Student: The target is a gammaproteobacterial protein annotated as containing a primosomal protein N' 3' DNA-binding domain.

Target sequence: MSLMSSVNRLSSEKFKCHECEVDLSNDEVQHTWKCPTCKSLVHIYAEDIESKTKIVLLRKPASEIEDGDLVHLPGGLTKKSYRVLGVNKKGDKLGLGLEGYGQYLVSPEEPINCRTGAW

Starting minibinder: VFSSFRRRLSLRALLALLERLERALSRKSKDKSVYERLIEELLEAVKGKGRFSKSYSFYIYFRFFRKAIENDEDEDFLENYARYIIRKIRKKIV

Computed backbone of the complex, before any changes:
Amino acid sequence: MSLMSSVNRLSSEKFKCHECEVDLSNDEVQHTWKCPTCKSLVHIYAEDIESKTKIVLLRKPASEIEDGDLVHLPGGLTKKSYRVLGVNKKGDKLGLGLEGYGQYLVSPEEPINCRTGAW
Amino acid sequence: VFSSFRRRLSLRALLALLERLERALSRKSKDKSVYERLIEELLEAVKGKGRFSKSYSFYIYFRFFRKAIENDEDEDFLENYARYIIRKIRKKIV
Repeated sequence: MSLMSSVNRLSSEKFKCHECEVDLSNDEVQHTWKCPTCKSLVHIYAEDIESKTKIVLLRKPASEIEDGDLVHLPGGLTKKSYRVLGVNKKGDKLGLGLEGYGQYLVSPEEPINCRTGAW
Repeated sequence: VFSSFRRRLSLRALLALLERLERALSRKSKDKSVYERLIEELLEAVKGKGRFSKSYSFYIYFRFFRKAIENDEDEDFLENYARYIIRKIRKKIV
């Protein structure tokens, strides 16, 4: 079973590969959050009706986080995202330097929700 | 041949608009209309997406930015997202 399936999710998610311009099902993407055809990160159109949150996410392991990515903390998808200022190796974990928050220690394989749009 | 020329012109327009975005970010404007005007110019600059496949990929970022403005996202997020878009575009332009 993929470690990626345990990630924090809003109640409604729709998946699209913008490289192939196809809609994908949860079953097709849930192990990697990448398009099974082209392997590009899938855009996740997420919605929480109660908070009226409508955001677009990319979901990837912490090892793939880059400076300037906007990331959500666990359980914080209805809260603000944080800009990554840097990524530092801390033993067998990564330290994500988040502007206005501080350092977030996380395993390299930990799935991270990255804000990449609104819908 | 002609499509190649138009691609270079489109990328130059994007670079000029990116510089305007960077200046707007450095001023820390609280007026969301500044970002709205800039995003409308960016959308116009990338119009004609069939001939500008690289410009088309930028189009979706600008559409998302416009939606963030329409959704009344707070100013801190809009600044962070504008910086995010600029970084993604600069990486592709080199």

Where do they meet?

Tutor: The binder's fourth and fifth helices cover target strands and loops. The site includes nonpolar Val56 and Leu70, acidic Glu19, Glu21 and Glu66, and the tail from Arg115 to Trp119. All structures and binding outcomes here are computed rather than measured. Each design mutates the best binder so far, called the reference.

Student: Consider isoleucine 60 to leucine with alanine 68 to lysine. Do they raise, lower or preserve binding?

Tutor: They sharply lower predicted binding. In helix four, Ile60 rests against target His18, and Ala68 grazes target Ala118. Altered branching or a long charged chain may fit poorly, but no reliable pose emerges.

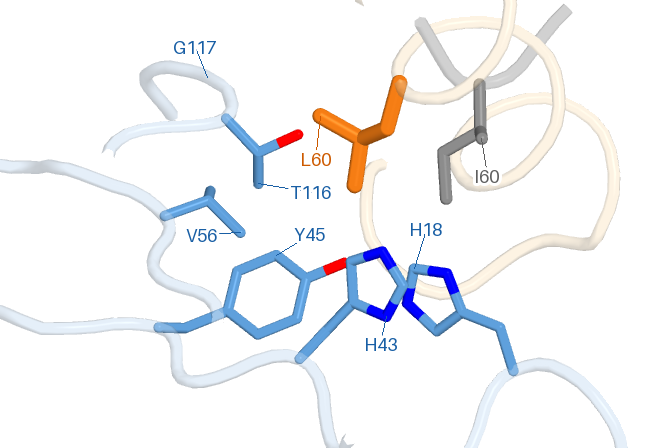
Isoleucine 60 to leucine near target His18, with the old side chain gray, the new orange and target residues blue. Throughout, dashed lines are the polar contacts of just the one model drawn; the description keeps to bonds found in a majority of the models.

Student: Following lysine 67 to serine and tyrosine 84 to arginine, how does the binder compare?

Tutor: It is predicted to bind far worse. Lys67 lies along target Ala118 and Trp119, while helix five's Tyr84 contacts target Asp69 and hydrogen-bonds to Thr116. The variant's placement is uncertain, and either loss could matter.

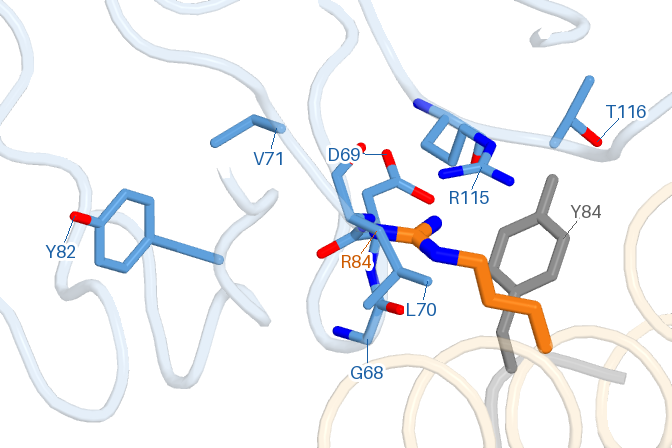
Tyrosine 84 to arginine near target Asp69 and Thr116, overlaid on the earlier pose.

Student: Estimate the effect of phenylalanine 64 to serine with tyrosine 84 to leucine.

Tutor: They likely impair binding severely, leaving no dependable pose. Helix four's Phe64 nestles among target His43, Tyr45, Val56 and Gly117, a patch that small, polar serine probably cannot fill.

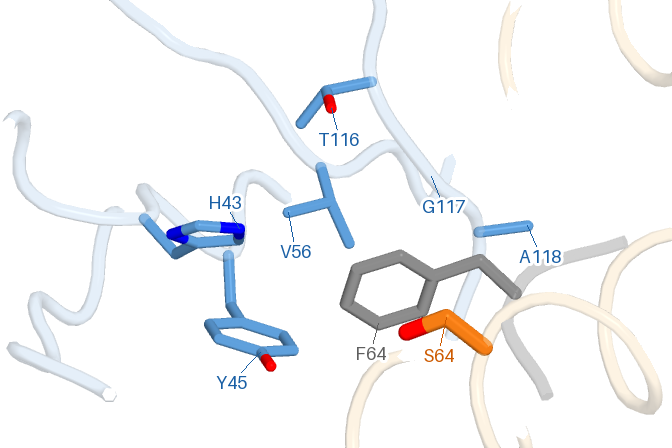
Phenylalanine 64 to serine near target His43, Tyr45 and Val56.

Student: With tyrosine 56 to arginine and tyrosine 84 to leucine, does the binder retain less affinity?

Tutor: No, it is predicted to hold far more, and becomes the reference. Tyr56 only brushes target Glu21, whereas Arg56 lies against it, plausibly suiting that acidic edge. Leu84 gives up the Thr116 hydrogen bond and skims target Gly68 to Leu70. Elsewhere, Ser57 gains a hydrogen bond to target Glu19, and Phe77 replaces Tyr81 against target Leu70. Neither mutation earns sole credit, but Leu84's presence here points to Ser64 as the previous design's problem.

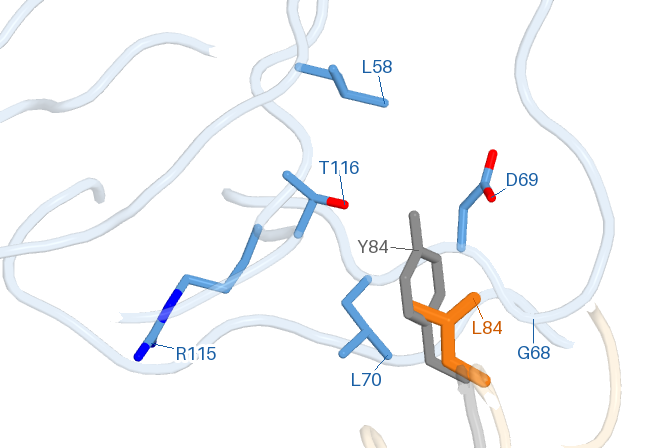
Tyrosine 84 to leucine near target Gly68, Asp69 and Leu70.

Student: Consider isoleucine 60 to valine with arginine 87 to lysine. What happens to binding?

Tutor: Predicted binding is about the same, so the reference stays. Val60 keeps target His18 but loses His43. In helix five, Lys87 keeps the hydrogen bond to target Asp67's backbone, trading packing against Asp67 and Gly68 for a salt bridge with Glu66. Gains and losses may cancel.

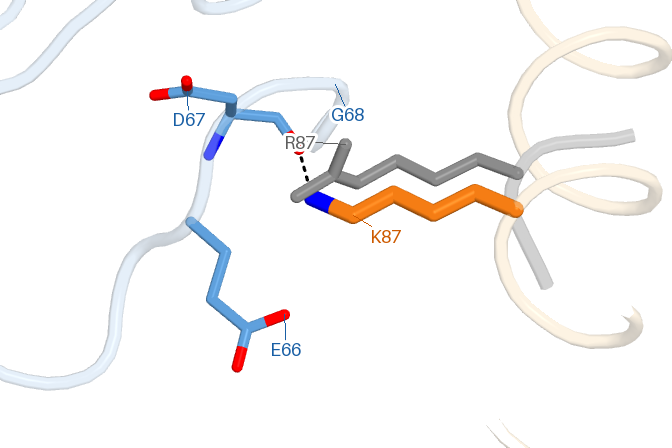
Arginine 87 to lysine near target Glu66 and Asp67.

Student: How does it compare following phenylalanine 64 to leucine and aspartate 76 to glutamine?

Tutor: Modelled binding is far worse, with no trustworthy pose. Asp76 only grazes target Lys80, so suspicion falls on Leu64, which is nonpolar but lacks the flat ring.

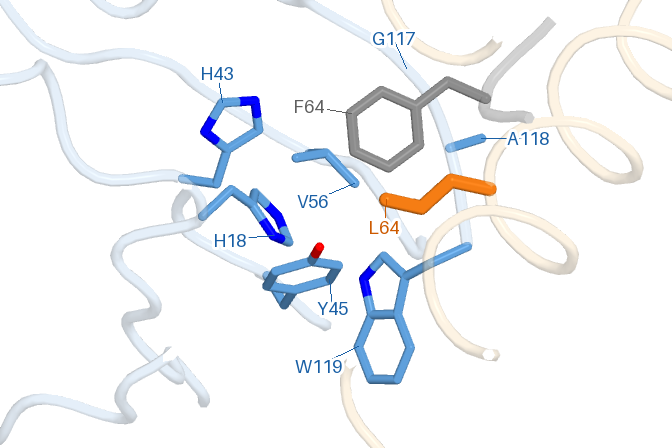
Phenylalanine 64 to leucine near target His43, Tyr45 and Val56.

Student: What is your estimate for arginine 56 to lysine with asparagine 80 to glutamate?

Tutor: They likely impair binding greatly. Lys56 loses target Glu21, suggesting that positive charge alone is insufficient. Asn80 touches target Leu70 and Arg83, but Glu80 keeps only Leu70, despite the opposite charge nearby. Binder Arg87 also releases target Asp67.

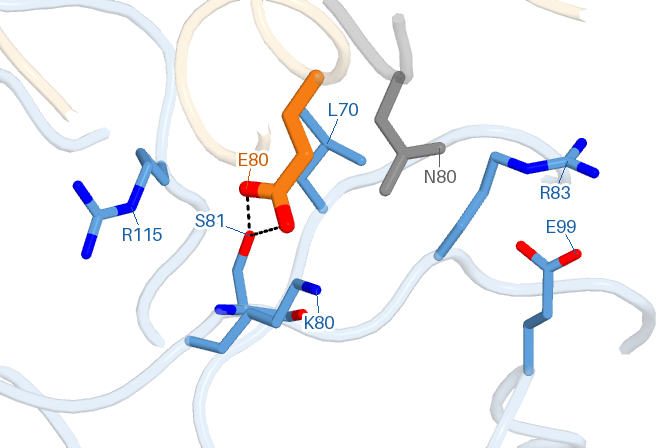
Asparagine 80 to glutamate near target Leu70 and Arg83.

Student: Does asparagine 71 to isoleucine with leucine 84 to alanine leave less affinity?

Tutor: Yes, far less is predicted. Asn71 hydrogen-bonds to target Trp119's backbone, which isoleucine's side chain cannot do; it merely brushes Ala118. Ala84 seems too short to reach the target.

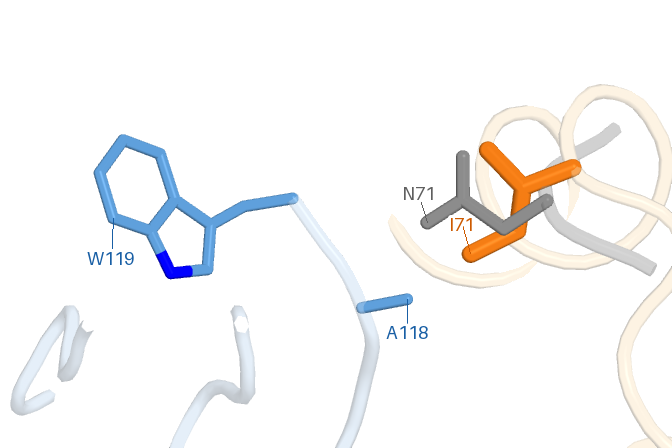
Asparagine 71 to isoleucine near target Ala118 and Trp119.

Student: Consider phenylalanine 64 to tryptophan with phenylalanine 77 to tryptophan. Does binding rise, fall or hold?

Tutor: It falls steeply in the prediction. Phe64 fills its patch and Phe77 leans on target Leu70 and Arg115. Larger rings may crowd either spot, though the pose is too uncertain to tell.

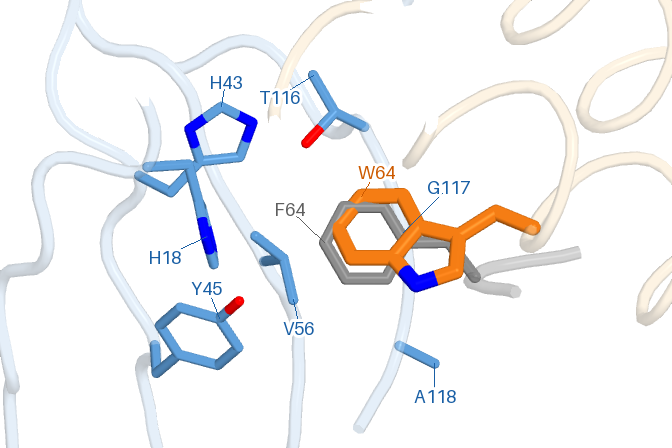
Phenylalanine 64 to tryptophan near target His43, Tyr45 and Val56.

Student: Following glutamate 73 to arginine and leucine 84 to valine, how does it fare?

Tutor: Far worse binding is expected, and the pose is unresolved. Glu73, in the loop between these helices, forms a salt bridge with target Arg115, which arginine would presumably repel. Valine also shortens position 84's reach.

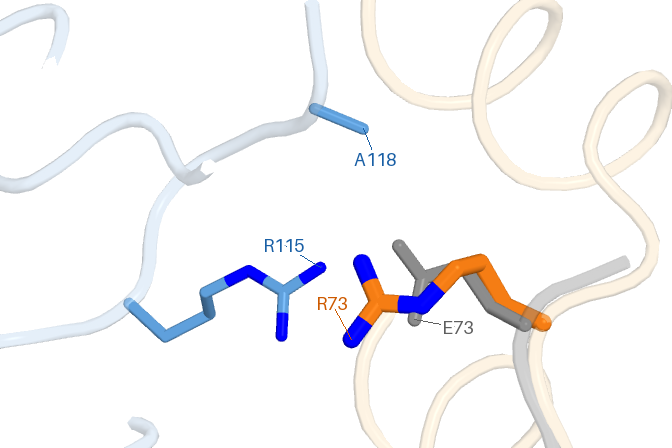
Glutamate 73 to arginine near target Arg115, overlaid on the earlier pose.

Student: Estimate the effect of asparagine 71 to glutamine with phenylalanine 77 to isoleucine.

Tutor: They likely impair binding heavily, with no convincing placement. Glutamine's extra length may misalign the bond to target Trp119, and isoleucine may cover target Leu70 and Arg115 less well than a ring.

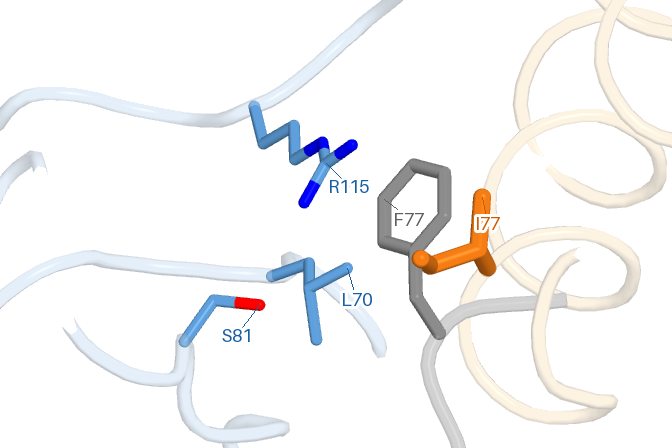
Phenylalanine 77 to isoleucine near target Leu70 and Arg115.

Student: Is less affinity retained after lysine 67 to leucine and asparagine 71 to alanine?

Tutor: Yes, much less is predicted, and no firm pose appears. Both original residues hold the target's tail, so losing lysine's reach and asparagine's hydrogen bond probably loosens that grip.

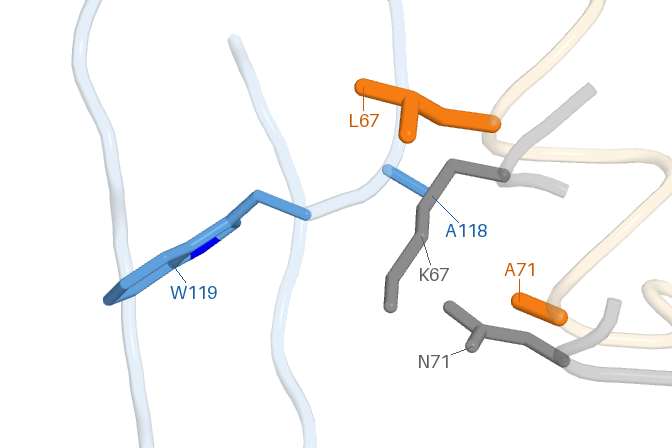
Lysine 67 to leucine and asparagine 71 to alanine near target Ala118 and Trp119.

Student: Consider arginine 56 to isoleucine with tyrosine 61 to serine. Which way does binding go?

Tutor: Predicted binding drops. Ile56 only skims target His18, Glu19 and Glu21, with no charge to complement the acids. Ser61 loses tyrosine's light contacts with target His43, Leu58 and Thr116.

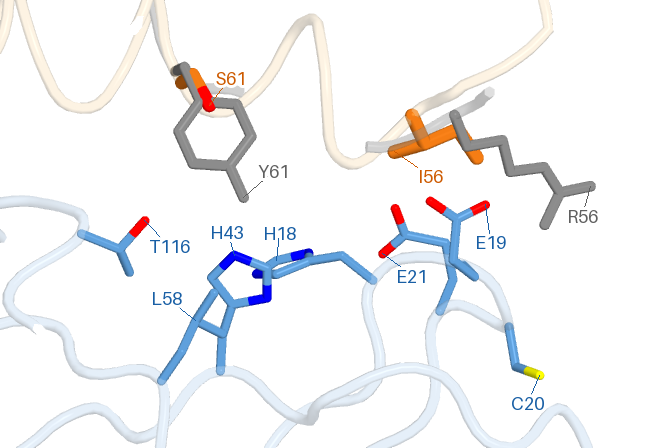
Arginine 56 to isoleucine and tyrosine 61 to serine near target Glu21 and His43.

Student: How does it compare following serine 57 to aspartate and lysine 67 to arginine?

Tutor: It is predicted to bind far worse. Asp57 replaces the hydrogen bond to target Glu19 with a like charge. Arg67 still contacts target Ala118 and Trp119, making repulsion the likelier cause.

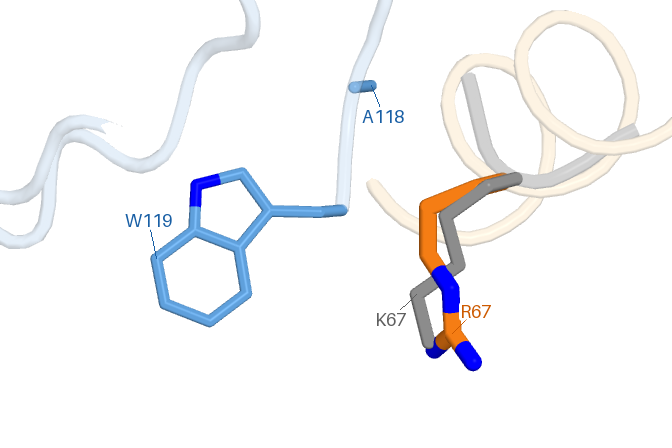
Lysine 67 to arginine near target Ala118 and Trp119.

Student: What is your estimate for phenylalanine 64 to glutamine with glutamate 73 to serine?

Tutor: They likely impair binding severely, and the pose is doubtful. Gln64 offers a polar amide where the ring sits, and Ser73 cannot form the salt bridge with target Arg115.

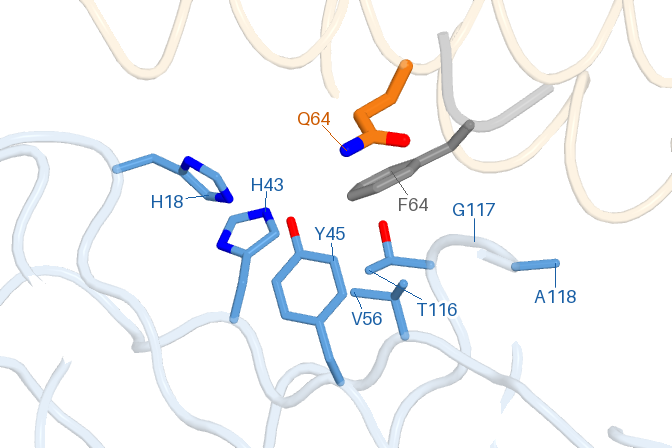
Phenylalanine 64 to glutamine near target His43, Tyr45 and Val56.

Student: Does serine 57 to arginine with isoleucine 85 to valine leave less affinity?

Tutor: No, predicted affinity rises, and this becomes the reference. Arg57 exchanges serine's hydrogen bond for a salt bridge with target Glu19 and also lies against His18. Position 85 makes no lasting target contact either way, so arginine is the probable, though unisolated, cause.

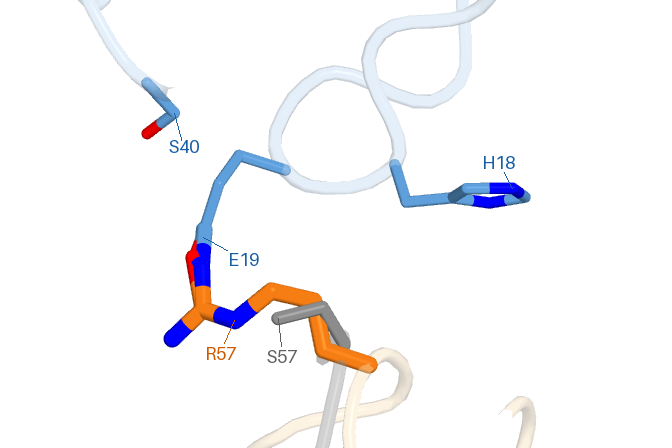
Serine 57 to arginine near target His18 and Glu19.

Student: Which design is best overall?

Tutor: That one, carrying Arg56, Arg57, Leu84 and Val85. It is predicted to bind far better than the start, with a confidently modelled interface.

Final sequence: VFSSFRRRLSLRALLALLERLERALSRKSKDKSVYERLIEELLEAVKGKGRFSKSRRFYIYFRFFRKAIENDEDEDFLENYARLVIRKIRKKIV

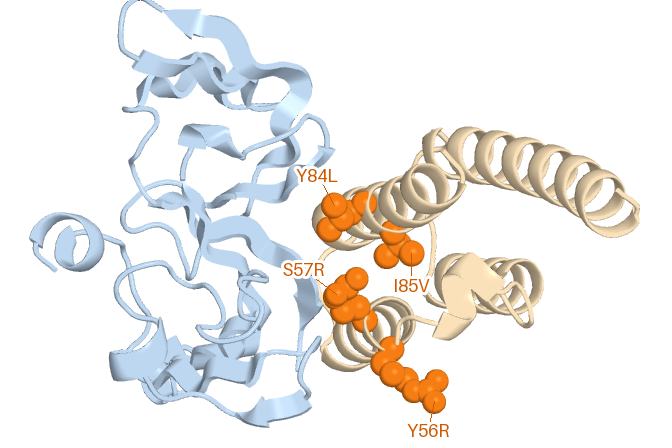
The final complex, with the target pale blue, the binder pale orange and mutated side chains as orange spheres.

Student: What does this target want from a binder?

Tutor: Mutations come in pairs, so individual preferences are inferences. The predictions favor phenylalanine at 64 against target His43, Tyr45 and Val56, flanked by Ile60 and Tyr61, and phenylalanine at 77 with leucine at 84 beside target Leu70. Lys67, Asn71 and Tyr81 hold the target's tail, the latter two through backbone hydrogen bonds.

They also favor complementary charges: arginines at 56 and 57 near target Glu21 and Glu19, glutamate at 73 facing target Arg115, and basic residues at 87 and 91 near target Glu66. They argue against replacing either phenylalanine, shrinking Leu84, changing Asn71, or placing an acid at 57 or 80 or a base at 73.